# Edits to a minibinder against a DUF479 domain-containing protein

The target is a DUF479 domain-containing protein from a Gammaproteobacteria bacterium.

Target sequence: MNFLAHTRFAFSRPALIAGQVAGDFVRGSDLSAFSERVRQGIRLHRRLDAWTDRHPIIGELRPHFVEPRRRFAGIIIDVLFDHWLARHWDAISDDSLEQHAALVDAALLAHRNELPADARRFTRVLHERGILVGNRELAHIALTLERLASRSAAFASLAVPASRLEELVALTEGPFEAFFPEAEETAATLLAELDLVGA

Starting binder: RKSKKKRKRARRRWYKAREELLKGDFDLEELEEAREEAEDEFEELKEEDPELYEELRDEFYRVFDKPLRRFLYI

In silico complex, binder last:
Amino acid sequence: MNFLAHTRFAFSRPALIAGQVAGDFVRGSDLSAFSERVRQGIRLHRRLDAWTDRHPIIGELRPHFVEPRRRFAGIIIDVLFDHWLARHWDAISDDSLEQHAALVDAALLAHRNELPADARRFTRVLHERGILVGNRELAHIALTLERLASRSAAFASLAVPASRLEELVALTEGPFEAFFPEAEETAATLLAELDLVGA
Amino acid sequence: RKSKKKRKRARRRWYKAREELLKGDFDLEELEEAREEAEDEFEELKEEDPELYEELRDEFYRVFDKPLRRFLYI
């Protein structure tokens, strides 16, 4: 899952939002530096990623990524699922995507002192570039992949040509629609399990 | 069969490489270097057990490319 999905599965709770974002920037099993609710958000992030990695829908999508991009199928699928989540947002949530983005910005600011340095830098980028709302636009998806592709020759194939990116967008809509309700149910179940252990 | 022992060894080497990635604080260059080293070991399987090679190939990339998500934006 990418950042829009992870922040959606924080159930509008600021500390869980902070943990869901921090999850990509925190290594190892020692979470003692974090408050309990931020820790729960990090654990939820990790549980959801492990569940996603094993999901049959994700496994069935990977072969559609031909070389040289098959290596990056997982990260491209994560980014494209955030695109579809943004496009379907009004059907999924009572709040607008812009209201959700504002809630995420406020939550990250409120928990700034618990965030690692890279996660704090990301909070500025998230706001300044409008990353969460920008997921609606395929051009923002393309730019995201192109920026990573430009950092090393080894990542050059992440610069997906526009016509191929449109094909991958079309190919991932149905899989997203099947995947997302299962992800919502799983996120709610996992949060309830973490709350019981935490209690 | 002798292929079961090779499968077990290949899976063990794979899980060891995965554990090192999850513990490490790699920059982008270090992550790519770790992938290249693990891929060199993994290519030996291609000739010995091509079915297992294809089975593990997608999992191999999933583990080494998952940390790239933190670099999408920073």

All structures and outcomes described here were computed, not measured.

## D58E and L72E

In the binder's third helix, Asp58 formed a salt bridge with target Arg70, and Leu72 rested against target Ile75, Val79 and Thr144. Replacing both with glutamate was predicted to be strongly deleterious. No reliable binding arrangement emerged. Burying a charge in the leucine's largely nonpolar site was a plausible cause, although neither edit was tested alone.

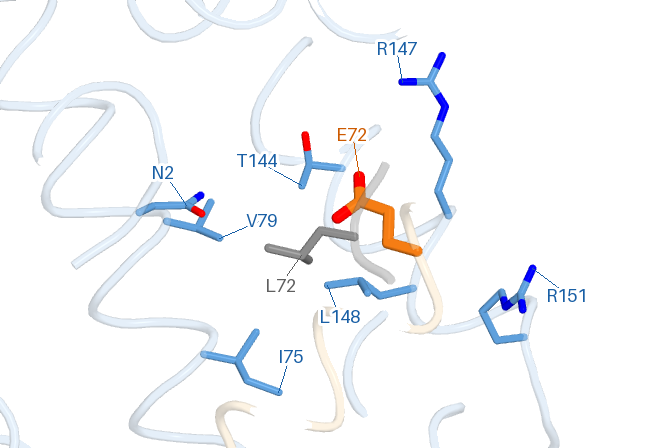
L72E near target Ile75, Val79 and Thr144, with the old side chain gray, the new one orange and target residues blue. Each close-up shows one of several predicted models, with close polar atoms joined by dashes; some don't hold up in repeat predictions, and the text doesn't count them.

## L72P

Proline replaced the same leucine, which lay against target Ile75 and Val79. The mutant was predicted to bind worse than the baseline, still the starting design. Pro72 reached only target Thr144 and Leu148, and the neighboring binder Tyr73 lost its hydrogen bond to target Asn2. Proline probably filled the site poorly and disturbed the end of the helix.

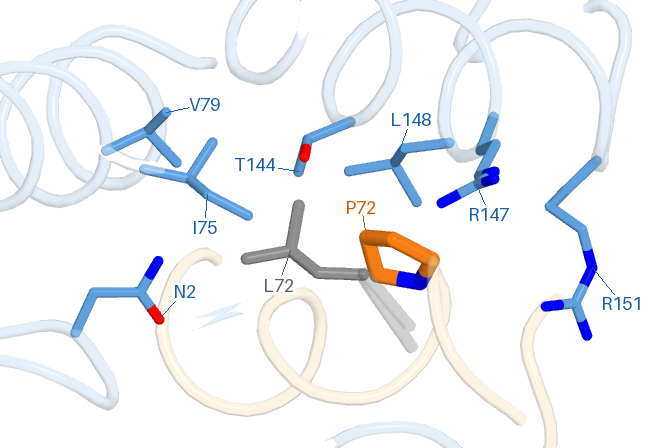
L72P among target Ile75, Val79, Thr144 and Leu148.

## R57M and L68H

Also in the third helix, Arg57 paired with target Glu67, while Leu68 nestled against target Phe72, Ile75 and Phe155. Together the edits were predicted to be deleterious, and the binder could not be placed with confidence. Losing the ion pair, introducing a polar ring into a hydrophobic patch, or both could have been responsible.

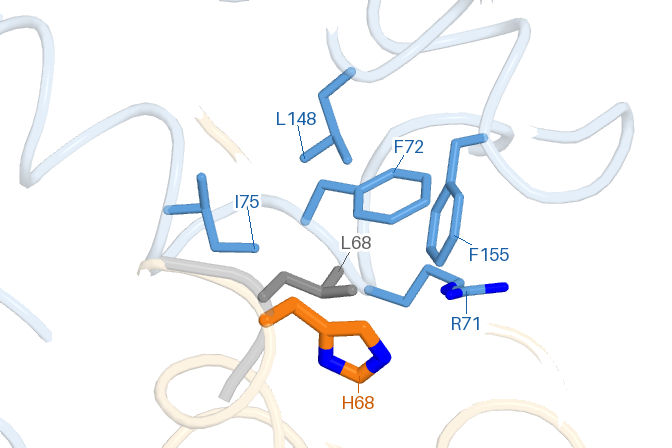
L68H beside target Phe72, Ile75 and Phe155.

## Y61K and L72F

This mutant changed Tyr61, which leaned on target Arg71, along with Leu72 in its nonpolar site. The combination was predicted to be neutral and was not kept. Lys61 sat near the like-charged target Arg62, while Phe72 retained the leucine's partners and added target Leu145 and Leu148. The site appeared to accommodate a larger hydrophobe, though opposing effects may have cancelled.

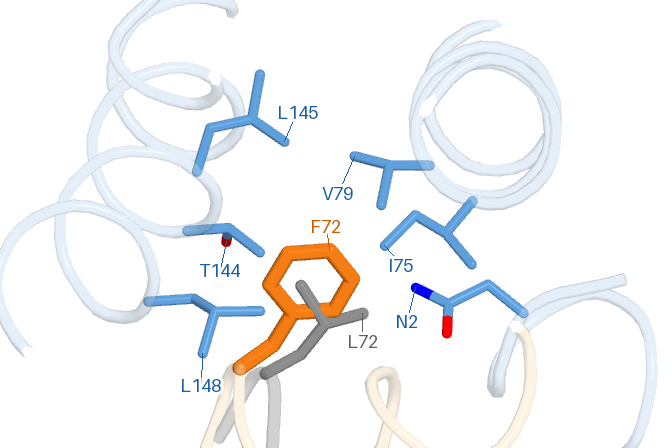
L72F among target Ile75, Val79, Thr144, Leu145 and Leu148.

## R35N

Arg35, in the binder's second helix, lay against target Arg71 despite their shared positive charge. Asparagine was predicted to be neutral, leaving the baseline unchanged. Asn35 only grazed Arg71, whose salt bridge with binder Glu32 gave way to one with binder Glu39. Any relief from repulsion may have been offset by lost packing.

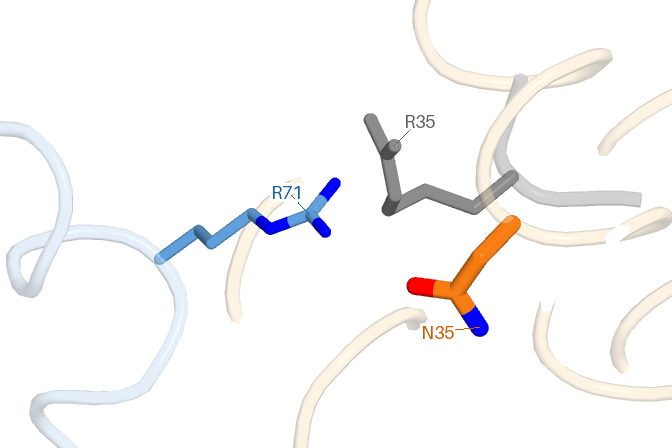
R35N next to target Arg71.

## D25E and E32I

Asp25, in a binder loop, had no lasting contact with the target. Glu32, in the second helix, paired with target Arg71 and touched target Ala154 and Phe155. The double mutant was predicted to bind better and became the baseline.

Ile32 lay against Phe155, binder Glu39 took up the pairing with Arg71, and Glu25 approached the like-charged target Asp118. A hydrophobe plausibly suited the aromatic surface better than a carboxylate, but the gain could not be assigned to either edit.

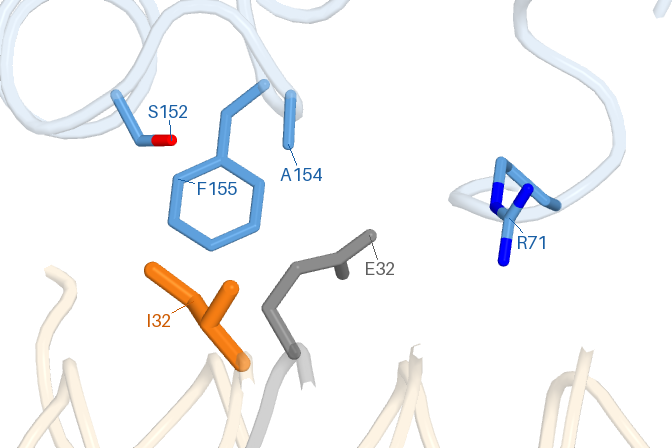
E32I near target Arg71, Ala154 and Phe155.

## D58R

In the new baseline, binder Asp58 touched target Arg62 and paired with target Arg70. Reversing its charge was predicted to be deleterious. Arg58 lost both contacts and ended up near target Arg54, while the salt bridge from binder Arg57 to target Glu67 also disappeared. This arginine-rich surface probably disfavored another positive charge.

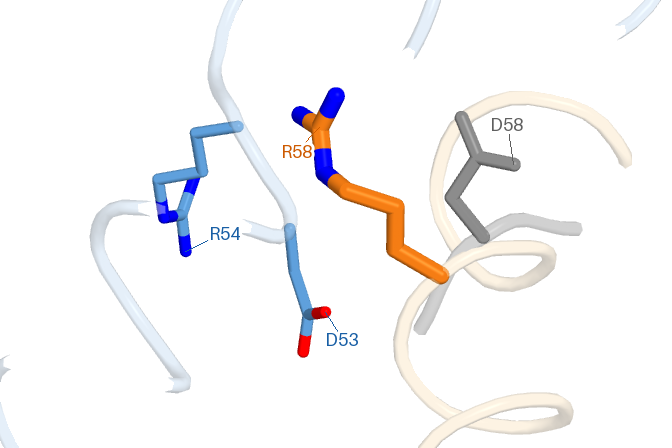
D58R near target Asp53 and Arg54, with the old binder laid onto the new pose.

## K66R and F71H

In the third helix, Lys66 formed a salt bridge with target Asp53, and the backbone of Phe71 hydrogen-bonded to target Arg151. The mutant was predicted to bind far worse. Yet Arg66 paired with target Asp49, Asp53 and Asp78, and His71 kept the backbone bond while bonding further to Arg151. Elsewhere, binder Glu39 and Tyr61 lost contact with target Arg71 and Arg70, respectively. The contacts did not readily explain so large a decline.

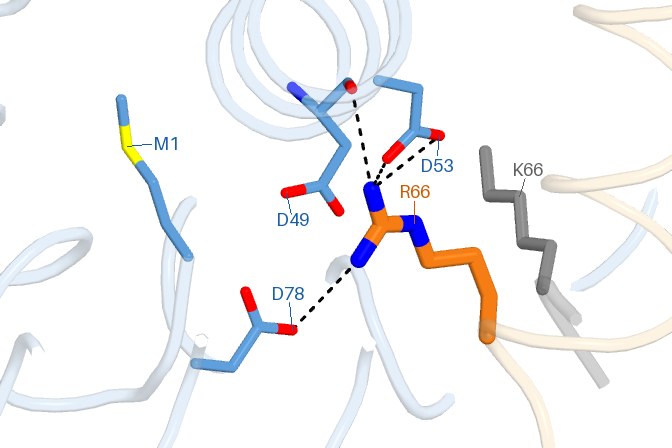
K66R near target Asp49, Asp53 and Asp78, with the old binder laid onto the new pose.

## L28K

Leu28, in the second helix, rested on target Arg151 and Phe155. Lysine here was predicted to be deleterious. It gave up that packing and brought a positive charge close to Arg151, probably trading a favorable nonpolar contact for repulsion.

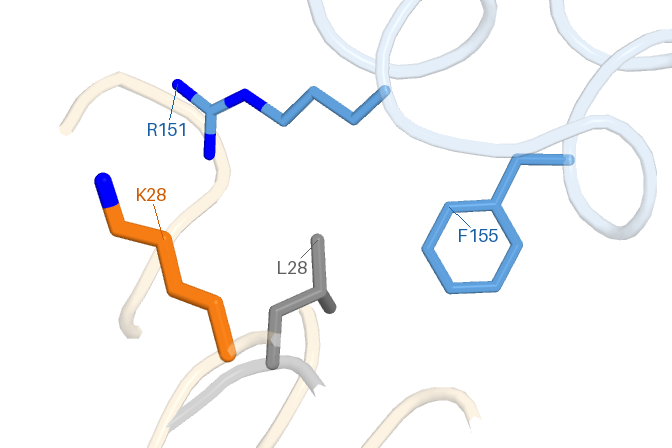
L28K beside target Arg151 and Phe155.

## L22E

Leu22, in the first helix, only brushed target Arg27 and Gly28. Glutamate was predicted to be neutral and was not carried forward. Glu22 settled against Arg27 without forming a salt bridge, suggesting that this peripheral position contributed little.

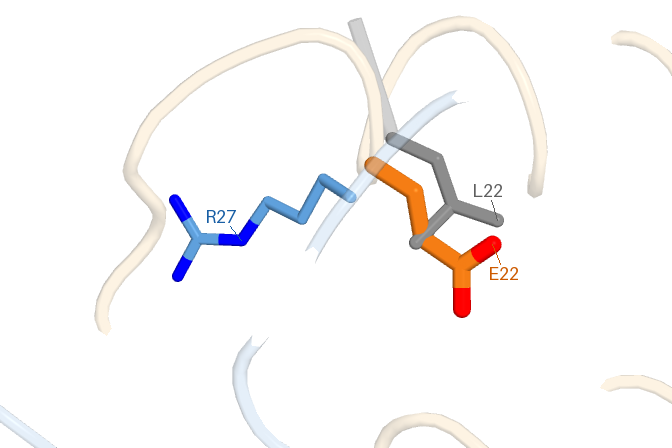
L22E next to target Arg27.

## R69K

Arg69, in the third helix, formed salt bridges with target Asp24, Asp49 and Asp78, and hydrogen bonds to target His45 and the backbone of Met1. Although it preserved the charge, the mutant was predicted to bind worse. Lys69 held only Met1 and Asp78. Arginine's broad guanidinium group can engage partners in several directions, a network that lysine's single amine apparently could not span.

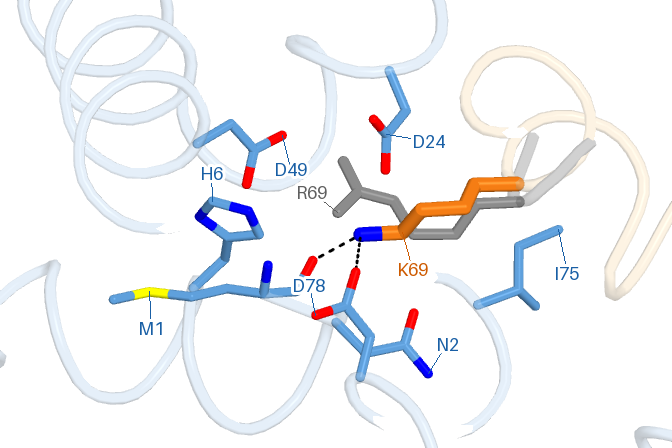
R69K among target Met1, Asp24, Asp49 and Asp78.

## R70Y

The adjacent binder Arg70 lay against target Phe25 and paired with target Asp118, though it was also near target Arg27. Tyrosine was predicted to be strongly deleterious. Tyr70 still touched Phe25 but lost the salt bridge, suggesting that packing could not stand in for the positive charge.

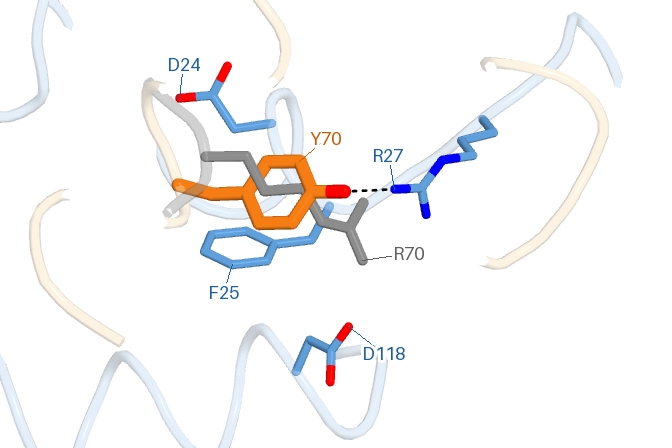
R70Y among target Phe25, Arg27 and Asp118.

## D65H and Y73M

Asp65, in the third helix, paired with target Arg71 and touched target Phe72. Tyr73, in the binder's tail, hydrogen-bonded to target Asn2 and fitted against target Phe3, Phe122, Ile131 and Thr144. The double mutant was predicted to bind far worse, and modelling yielded no dependable complex. Histidine lacks the negative charge and methionine lacks the ring and hydroxyl, so either loss could have mattered.

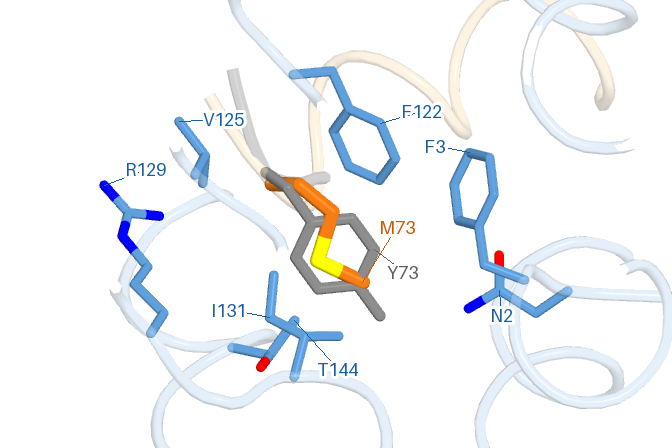
Y73M near target Asn2, Phe3, Phe122 and Ile131.

## R57K

Binder Arg57 paired with target Glu67 and lay along target Arg70. This conservative edit was predicted to be deleterious. Lys57 made no persistent contact, and neighboring binder Asp58 lost its hold on target Arg62 and Arg70. Arginine's reach and flat head group may have organized this cluster of charges.

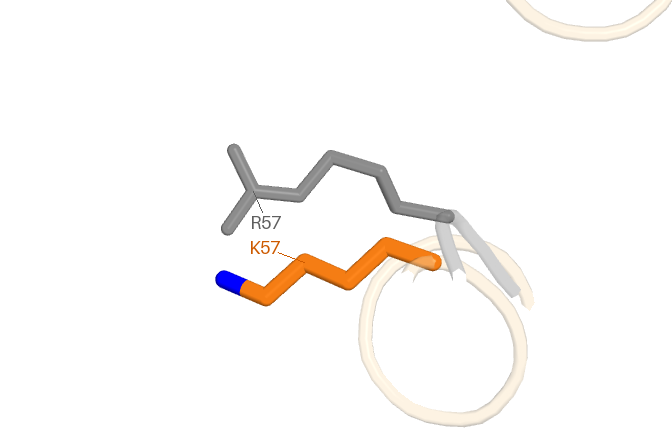
R57K with the old binder laid onto the new pose and no target residue close enough to draw.

## Y61D

In the baseline, binder Tyr61 hydrogen-bonded to target Glu67 and lay against target Arg70 and Arg71. The aspartate mutant was predicted to bind worse. Asp61 kept only the Arg71 contact. Since lysine had been tolerated here alongside L72F, the cost may have come from a short, acidic side chain near Glu67 rather than simply from losing the ring.

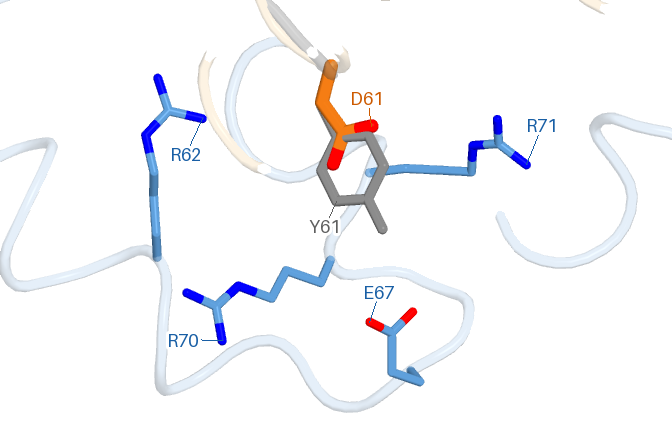
Y61D among target Glu67, Arg70 and Arg71.

## R62I

Binder Arg62, in the third helix, touched target Asp53 without forming a salt bridge. Isoleucine was predicted to be beneficial, and this mutant became the baseline. Ile62 kept the Asp53 contact, and binder Lys66 gained one with target Gly74. The contacts offered no clear explanation, but shedding a positive charge may have helped, since this residue had been near the target's own Arg62 in the starting design.

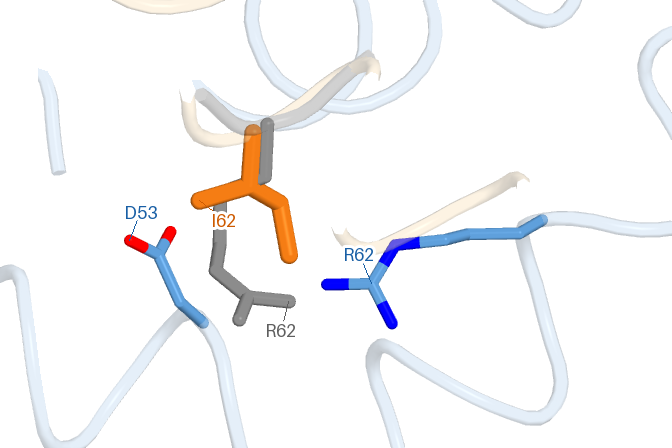
R62I near target Asp53 and Arg62.

## P67E and R70Y

Pro67, in the third helix, had no consistent target partner, while binder Arg70 still engaged target Phe25 and Asp118. Changing both was predicted to be strongly deleterious. Glu67 paired with target Arg27, and Tyr70 touched Phe25 and hydrogen-bonded to Asp118, but binder Asp65 lost its salt bridge with target Arg71. Given the earlier result for R70Y alone, the new contacts probably failed to compensate for the missing arginine.

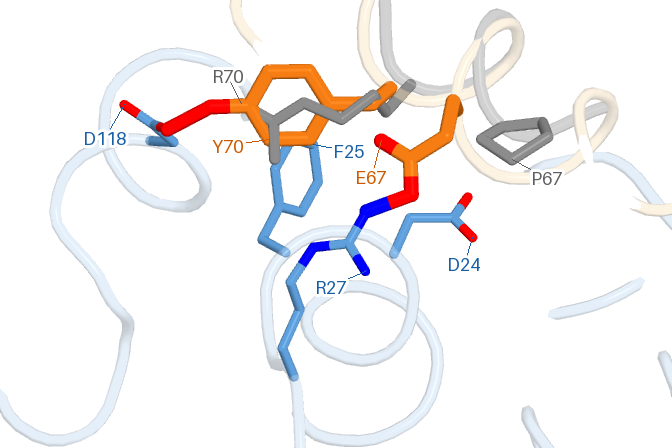
R70Y and P67E, shown with target Phe25, Arg27 and Asp118.

## The final design

The best design carried D25E, E32I and R62I. It was predicted to bind far better than the starting design, with a confidently modelled interface in which binder Glu25 now paired with target Arg27.

Final binder: RKSKKKRKRARRRWYKAREELLKGEFDLEELIEAREEAEDEFEELKEEDPELYEELRDEFYIVFDKPLRRFLYI

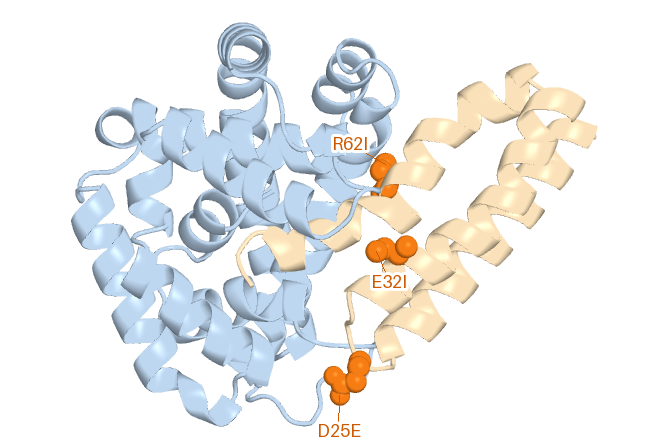
The final complex, with the target pale blue, the binder pale orange and side chains that differ from the start as orange spheres.

## What the predictions favor for this target

The binder's third helix and tail carried most of the modelled interface. The predictions favor arginine at binder position 69 for the target's cluster of Asp24, Asp49 and Asp78, at 70 for target Asp118, and at 57 for target Glu67. They also favor aspartate at 58, facing target Arg70, with tyrosine at 61 alongside.

Nonpolar side chains suited binder positions 28 and 32, against target Phe155, and position 72, against target Ile75, where leucine or possibly phenylalanine served. Isoleucine was preferred to arginine at 62. Binder Asp65, Lys66, Leu68, Phe71 and Tyr73 appear worth keeping, though they were changed only in pairs, while positions 22 and 35 tolerated the edits tried.

The predictions argue against lysine at binder positions 57 and 69, tyrosine at 70, aspartate at 61, proline and probably glutamate at 72, and positive charge at 28 or 58, where the target presents arginines of its own.